Student: The binder covers a largely hydrophobic surface of helices and loops on a bacterial two-component response regulator containing a LuxR domain.

The target sequence is: MPKTKILIADDHRVVIEGIKSTLREYQEFEVAGEALNGREAVKLAESLMPKIVITDISMPDLNGLDTTLQIKKISSDIRIIIYTMYSDREFIIDLFKAGISAYVLKEDPISELILAIKAVNGGGTYFSTMAPTILLRHIKTLEEGNIEENIFKILSLREREVFQLLAEGNSTKNIAHKLCISPKTVESHKYNIMAKLDLESIADLIRLAIRKKIIPL

The starting minibinder is: SLSEKQIKRFKEKLEKAKKDAKDYLTKDELKELEEIQKELVKVLEDPKKNKKAKKKLKKKLAKVAKKYLKHGEKAVLNFIYIMIFTLEAIPDD

Structure prediction before any mutation:
Amino acid sequence: MPKTKILIADDHRVVIEGIKSTLREYQEFEVAGEALNGREAVKLAESLMPKIVITDISMPDLNGLDTTLQIKKISSDIRIIIYTMYSDREFIIDLFKAGISAYVLKEDPISELILAIKAVNGGGTYFSTMAPTILLRHIKTLEEGNIEENIFKILSLREREVFQLLAEGNSTKNIAHKLCISPKTVESHKYNIMAKLDLESIADLIRLAIRKKIIPL
Amino acid sequence: SLSEKQIKRFKEKLEKAKKDAKDYLTKDELKELEEIQKELVKVLEDPKKNKKAKKKLKKKLAKVAKKYLKHGEKAVLNFIYIMIFTLEAIPDD
């Protein structure tokens, strides 16, 4: 029987080596490639055509959601396992819509990832036993409506661009230059962002961006 | 809005998850979850015409999910997760 080819994408070498070490114990699996960022992962997926890609969400350059979307465009048969921190949980619905096969937390025992790989290799879907707060949060969302809103849904595409640049410390003038729009238009977007997110200051905006992992601390 | 490809993929994931959970459910439990799945697929296929049904389904699914939260087998919880995530993926507008 040919080995199942697996591509691992994570910006932390220690995570990649941990997964590889564990997979050496399984004759049916082969780590065909490794990527330290999402762009490299997409390139390798195209050249290697692995059956399974294990990817993190929080990667520089190309995040795990966009990595998933691009790999699925290459081939819908490539199965995606998200292997990520609990702190990245707000992306789970967008990832589910993108067509992931599994979602596993790095905080889970490594045996959960192995179970996920086996289930996905067999054509199934796998969601590890998430911390009870993830499931309870989604139950509350069903009962009460969305209490915590995803900024990607609240803001328009242009507003998200302005939000990112504001969070990175750019002036109105610099943002206008970078986006090829007038400073008056930037101020309009800024006003709308602040109103939509119920923010009173740029300091609040920066704190929100750090909390949502849009910019680093 | 969801594409036809996304809707087909969700329906396939639901069917596979049900098959995996089936042996861990009583006849009555399976019937209950199958009814929720049927309602979910109806809302999934035409959310705009089923706005009231979607609202009622959210309450029903939340109630049912709580039953399995503490003592559900892993395959049953996986089926519950997929139903919840499918419902949350459906736009409100």

How do they meet?

Tutor: Binder helix 1 lies by target F96 and K97, helix 3 follows target L135 to E143, and helix 4 covers the patch around target F127. Every structure and binding outcome here is predicted rather than measured.

Student: What does the first trial, E29->Q, do?

Tutor: The modelled interaction is essentially unchanged. Neither side chain makes a lasting target contact from this spot on helix 2, so the starting design stays.

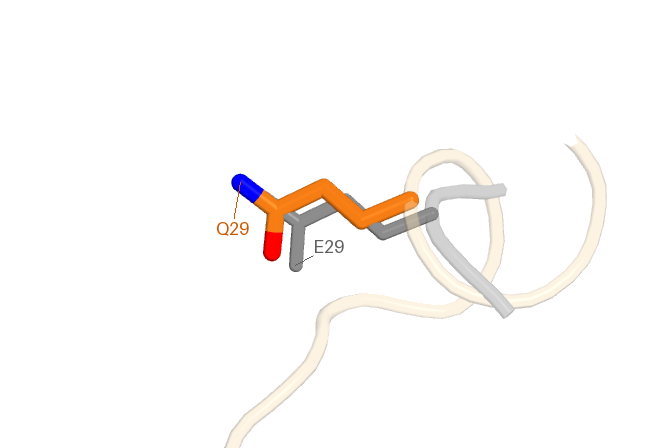
Close-up of E29->Q, with the old side chain gray and the new one orange; target residues, blue in close-ups, are too distant to appear here. Only one of the repeated predictions is pictured each time, with dashes for its possible hydrogen bonds; the text counts only contacts that most of the models share.

Student: And E88->D, on helix 4?

Tutor: The modelled interaction gets weaker, so E88 stays. Glutamate rests against target I93 and H138 and hydrogen-bonds to that histidine. The shorter aspartate keeps I93 and forms a salt bridge with target R89, but loses H138. New contacts with target T125 elsewhere apparently do not compensate.

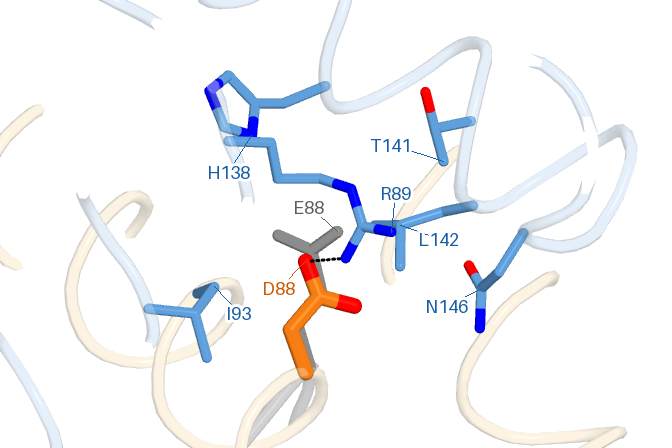
E88->D with target R89, I93, H138 and their neighbours.

Student: What about K5->L/K74->P?

Tutor: Together they strengthen the modelled interaction, and both carry forward. Position 5 on helix 1 has no stable target contact either way. On helix 4, proline trades a salt bridge with target E112 for packing against target Y126. Binder K13 and N78 also gain contacts with target T125, and binder E88 with target T141. Neither mutation is tested alone, so the credit cannot be divided.

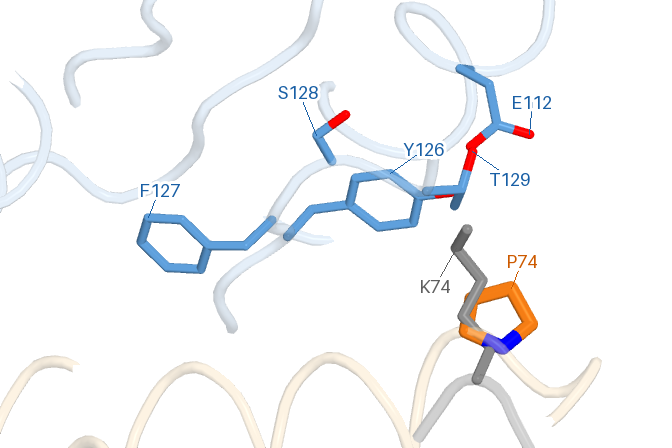
K74->P with target E112 and Y126 to T129.

Student: How does Y81->V fare?

Tutor: The modelled interaction gets stronger, and V81 joins the best design so far. The helix 4 tyrosine lies against target F127 and L135, whereas valine meets F127, A131 and I134. On helix 3, K58 moves from target L142 to H138, while L61 and A62 lose contacts with target L142 and E143 respectively. A compact hydrophobic side chain may let the binder settle more snugly.

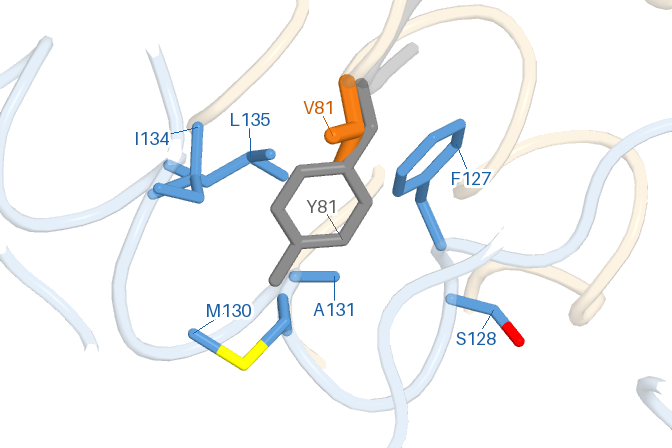
Y81->V among target residues including F127, A131, I134 and L135.

Student: What happens with K13->A/E88->R?

Tutor: The modelled interaction becomes far weaker, with no reliable placement of the binder, so both are dropped. K13 on helix 1 normally touches target F96 and T125 and hydrogen-bonds to the I100 backbone. Binder E88 now touches target I93 and pairs with R137. Alanine lacks lysine's reach, and arginine could repel R137, so either mutation might be responsible.

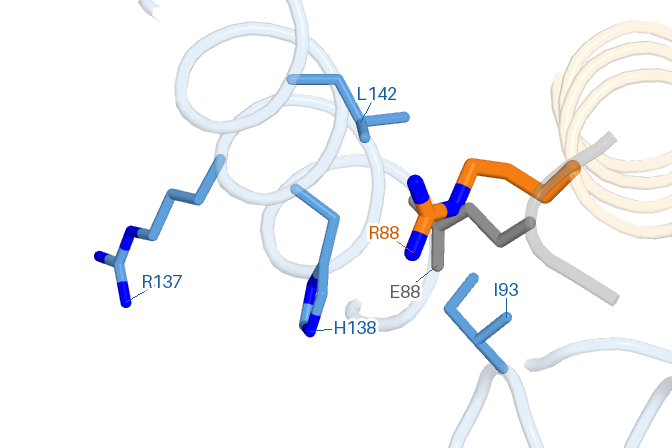
E88->R with target I93, R137, H138 and L142.

Student: And L69->A, on helix 3?

Tutor: That weakens the modelled interaction, so leucine stays. It covers target L135 and L136, while alanine only grazes L135. Binder I80 and I84 also lose target L135, and binder I82 loses target T125, suggesting that leucine's bulk supports the surrounding packing.

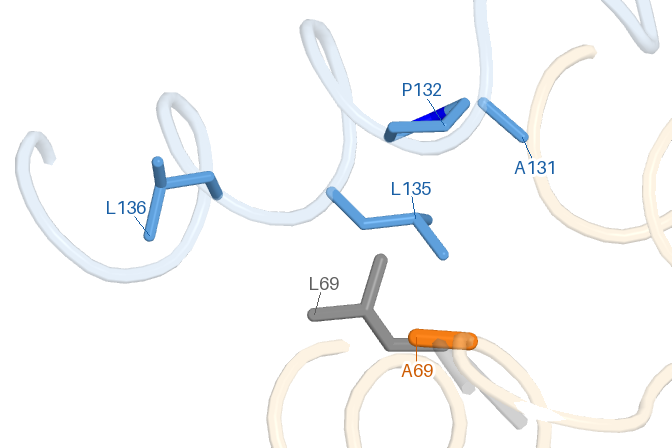
L69->A with target A131, P132, L135 and L136.

Student: What does N78->Y do?

Tutor: It gives a much weaker modelled interaction and is discarded. From helix 4, asparagine hydrogen-bonds to target T125 and the backbone of F127. The variant has no trustworthy pose, but a bulky ring probably cannot reproduce those bonds so close to the loop.

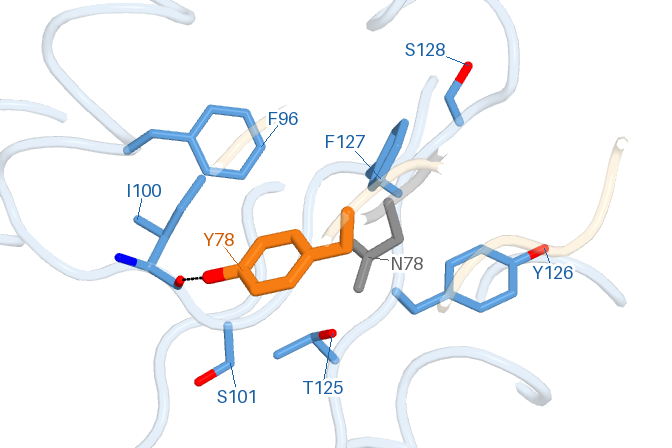
N78->Y with target F96, I100, S101 and T125 to S128.

Student: How about K66->E?

Tutor: The modelled interaction weakens sharply, so K66 remains. This helix 3 lysine lies along target I139 and forms a salt bridge with E143. Reversing the charge plausibly turns attraction into repulsion, although no dependable structure emerges to show it.

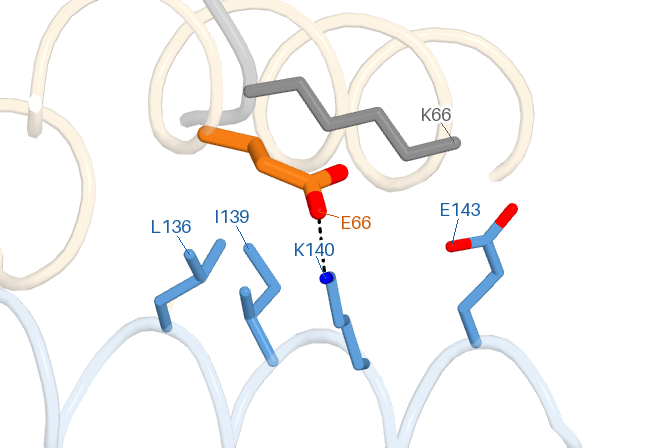
K66->E with target L136, I139, K140 and E143.

Student: And L61->Y, on the same helix?

Tutor: A weaker modelled interaction results, and leucine is kept. Leucine sits against target H138, which tyrosine hardly reaches. Binder K58 also loses its hold on H138, and binder K13 loses target F96. The larger, stiffer side chain may disturb the fit.

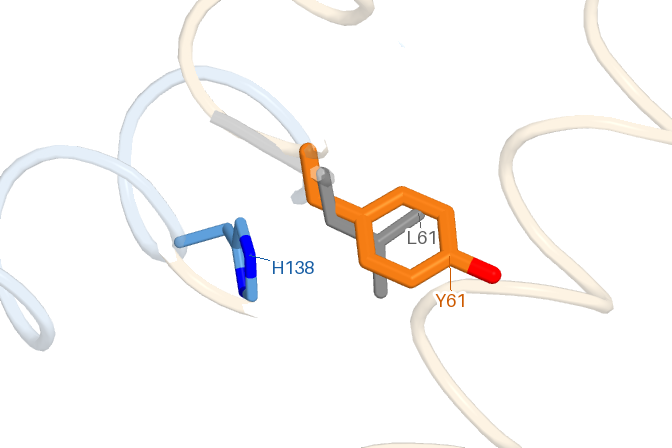
L61->Y beside target H138.

Student: What comes of L77->N?

Tutor: The modelled interaction gets far weaker, so L77 stays. This helix 4 leucine contacts target A131, whereas asparagine meets S128 and the binder shifts. Contacts appear at target P132 and I139, but helix 1 loses contacts with target F96 and K97. A hydrophobic side chain here seems to help hold the binder in position.

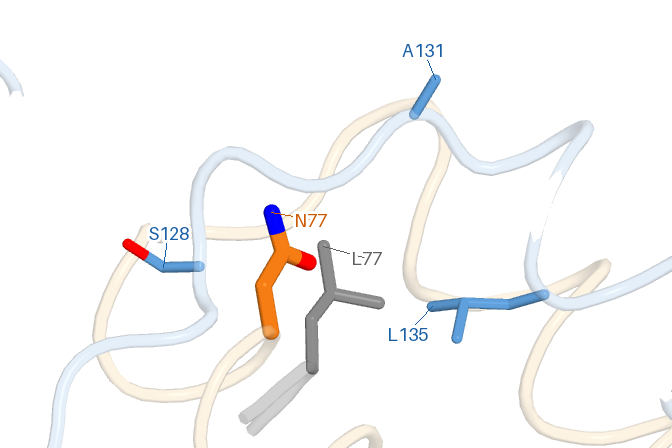
L77->N with target S128, A131 and L135.

Student: What about K13->Y?

Tutor: The modelled interaction grows stronger, making this the best design so far. Tyrosine preserves lysine's packing on target F96 and T125 and its hydrogen bond to the I100 backbone. It adds packing on I100 and hydrogen bonds to target S101 and the G99 backbone. Elsewhere, binder R9 engages target K97 and G99, and binder L69 reaches target P132, though binder A62 loosens from target L142. A ring tipped with a hydroxyl seems well suited to this mix of nonpolar surface and exposed polar groups.

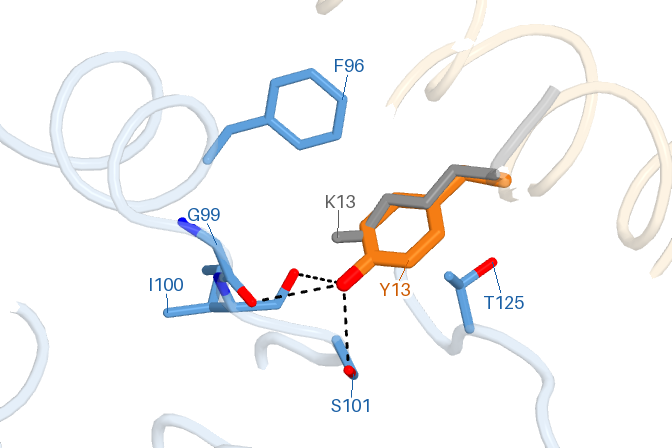
K13->Y with target F96, G99, I100, S101 and T125.

Student: How does L69->M/F85->Y turn out?

Tutor: The pair greatly weakens the modelled interaction and is not kept. Methionine retains target L135 and exchanges P132 for L136. On helix 4, tyrosine meets the same target residues as phenylalanine: I92, I93, F96, F127 and I134. Binder V81 loses target I134. These modest changes hardly explain the drop. Burying a hydroxyl could be costly, but this trial does not isolate that.

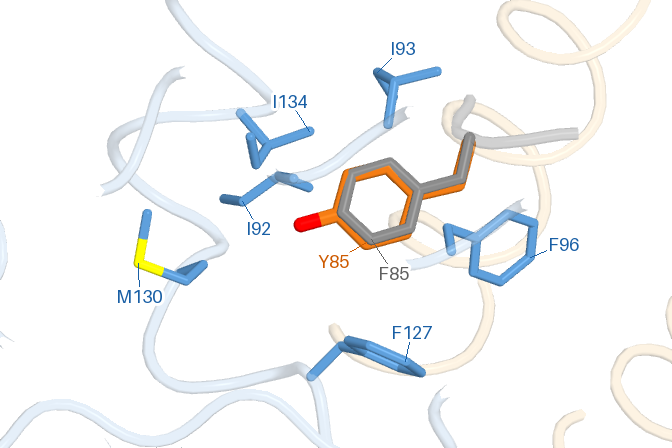
F85->Y with target I92, I93, F96, F127, M130 and I134.

Student: And A89->I, near the end of helix 4?

Tutor: The modelled interaction holds about level, so alanine stays. Both touch target K97, and isoleucine also reaches F96. Binder L2 gains contact with K97 while binder R9 loses its hydrogen bond there, so gains and losses may cancel.

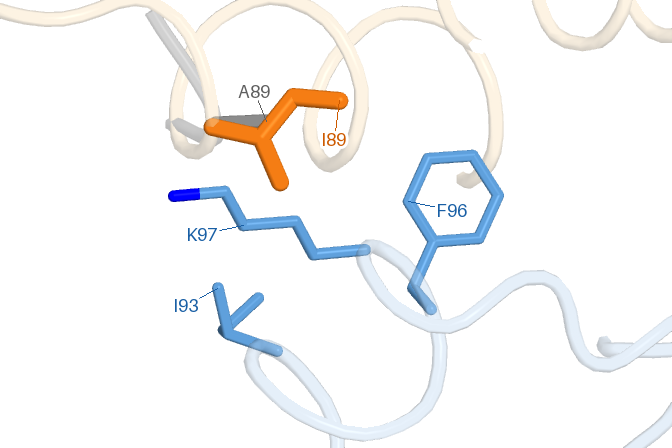
A89->I with target I93, F96 and K97.

Student: What does K58->H change?

Tutor: It makes little difference to the modelled interaction, and lysine is retained. Both residues lean on target H138 and make a backbone hydrogen bond with it. Histidine's extra contact with target L142 brings no evident benefit.

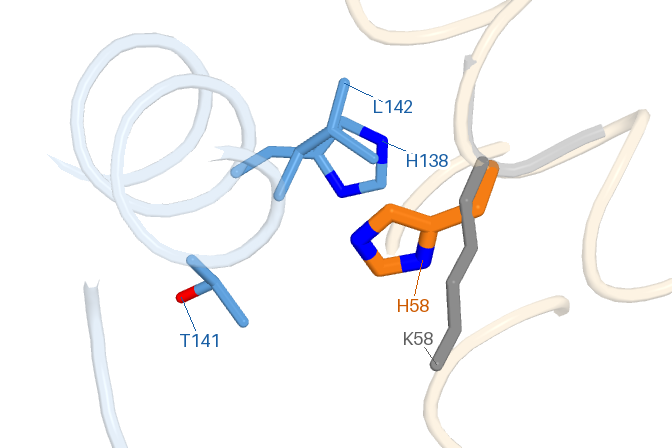
K58->H with target H138, T141 and L142.

Student: How about A89->E?

Tutor: The modelled interaction is much weaker, so the mutation is dropped. Alanine touches target K97, but the glutamate variant cannot be placed with confidence. Since isoleucine is tolerated, charge is a likelier problem than size, perhaps because target D94 and hydrophobic side chains lie nearby.

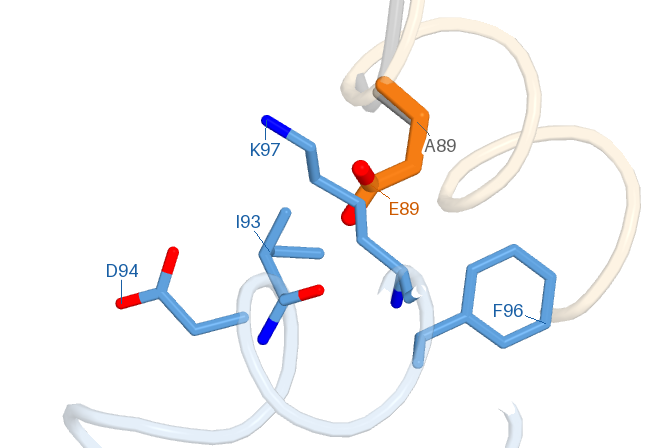
A89->E laid onto the earlier design's pose, with target I93, D94, F96 and K97.

Student: What happens with Y13->W/A62->E?

Tutor: They leave the modelled interaction far weaker, and neither is kept. Tryptophan covers the same region as tyrosine but lacks its hydrogen bonds. On helix 3, alanine only brushes target H138, I139 and L142, while glutamate brings a like charge near target E143. Binder K59 and I82 also lose target L142 and F96 respectively. Lost bonds, repulsion or both could be responsible.

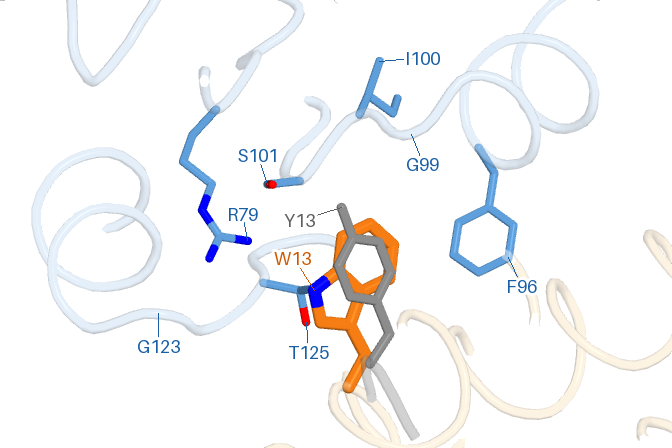
Y13->W among target residues including F96, G99, I100, S101 and T125.

Student: And A65->F/T86->F?

Tutor: The modelled interaction weakens greatly, and both are discarded. A65 on helix 3 fits against target L135 and I139, while T86 on helix 4 skims target F96. Either new ring might crowd the interface, but there is no credible pose to tell which.

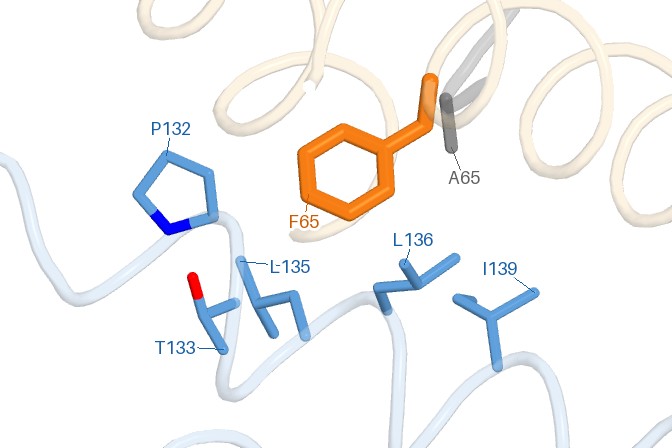
A65->F with target P132, T133, L135, L136 and I139.

Student: Which design comes out best overall?

Tutor: The one carrying K5->L/K13->Y/K74->P/Y81->V. Its modelled interaction is far stronger than the starting design's, and its interface is confidently predicted.

Its sequence is: SLSELQIKRFKEYLEKAKKDAKDYLTKDELKELEEIQKELVKVLEDPKKNKKAKKKLKKKLAKVAKKYLKHGEPAVLNFIVIMIFTLEAIPDD

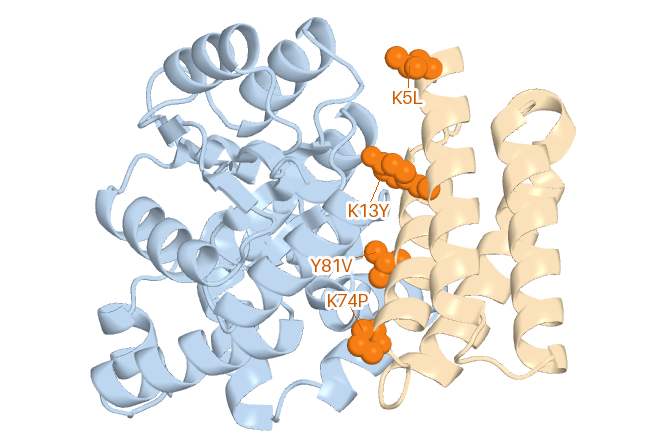
The whole final complex, with the target pale blue, the binder pale orange and side chains that differ from the start as orange spheres.

Student: So what does this target want from a binder?

Tutor: The predictions favor a closely fitted hydrophobic centre. Binder F85 sits among target I92, I93, F96, F127 and I134, with a compact valine beside it at position 81. Leucines at binder positions 61, 69 and 77 cover the target helix from A131 to H138, alongside the small binder A65.

Around that centre, they favor hydrogen bonds to the target's loops, from tyrosine at binder position 13 and asparagine at 78. Lysine is preferred over glutamate at binder position 66, and glutamate over aspartate at 88.

They argue against acidic residues at binder positions 66 and 89, shrinking 69, making 77 polar, and placing tyrosine at 61 or 78. A hydroxyl at 85, an acid at 62, arginine at 88, alanine or tryptophan at 13, and rings at 65 or 86 are also suspect, though that evidence comes only from paired mutations.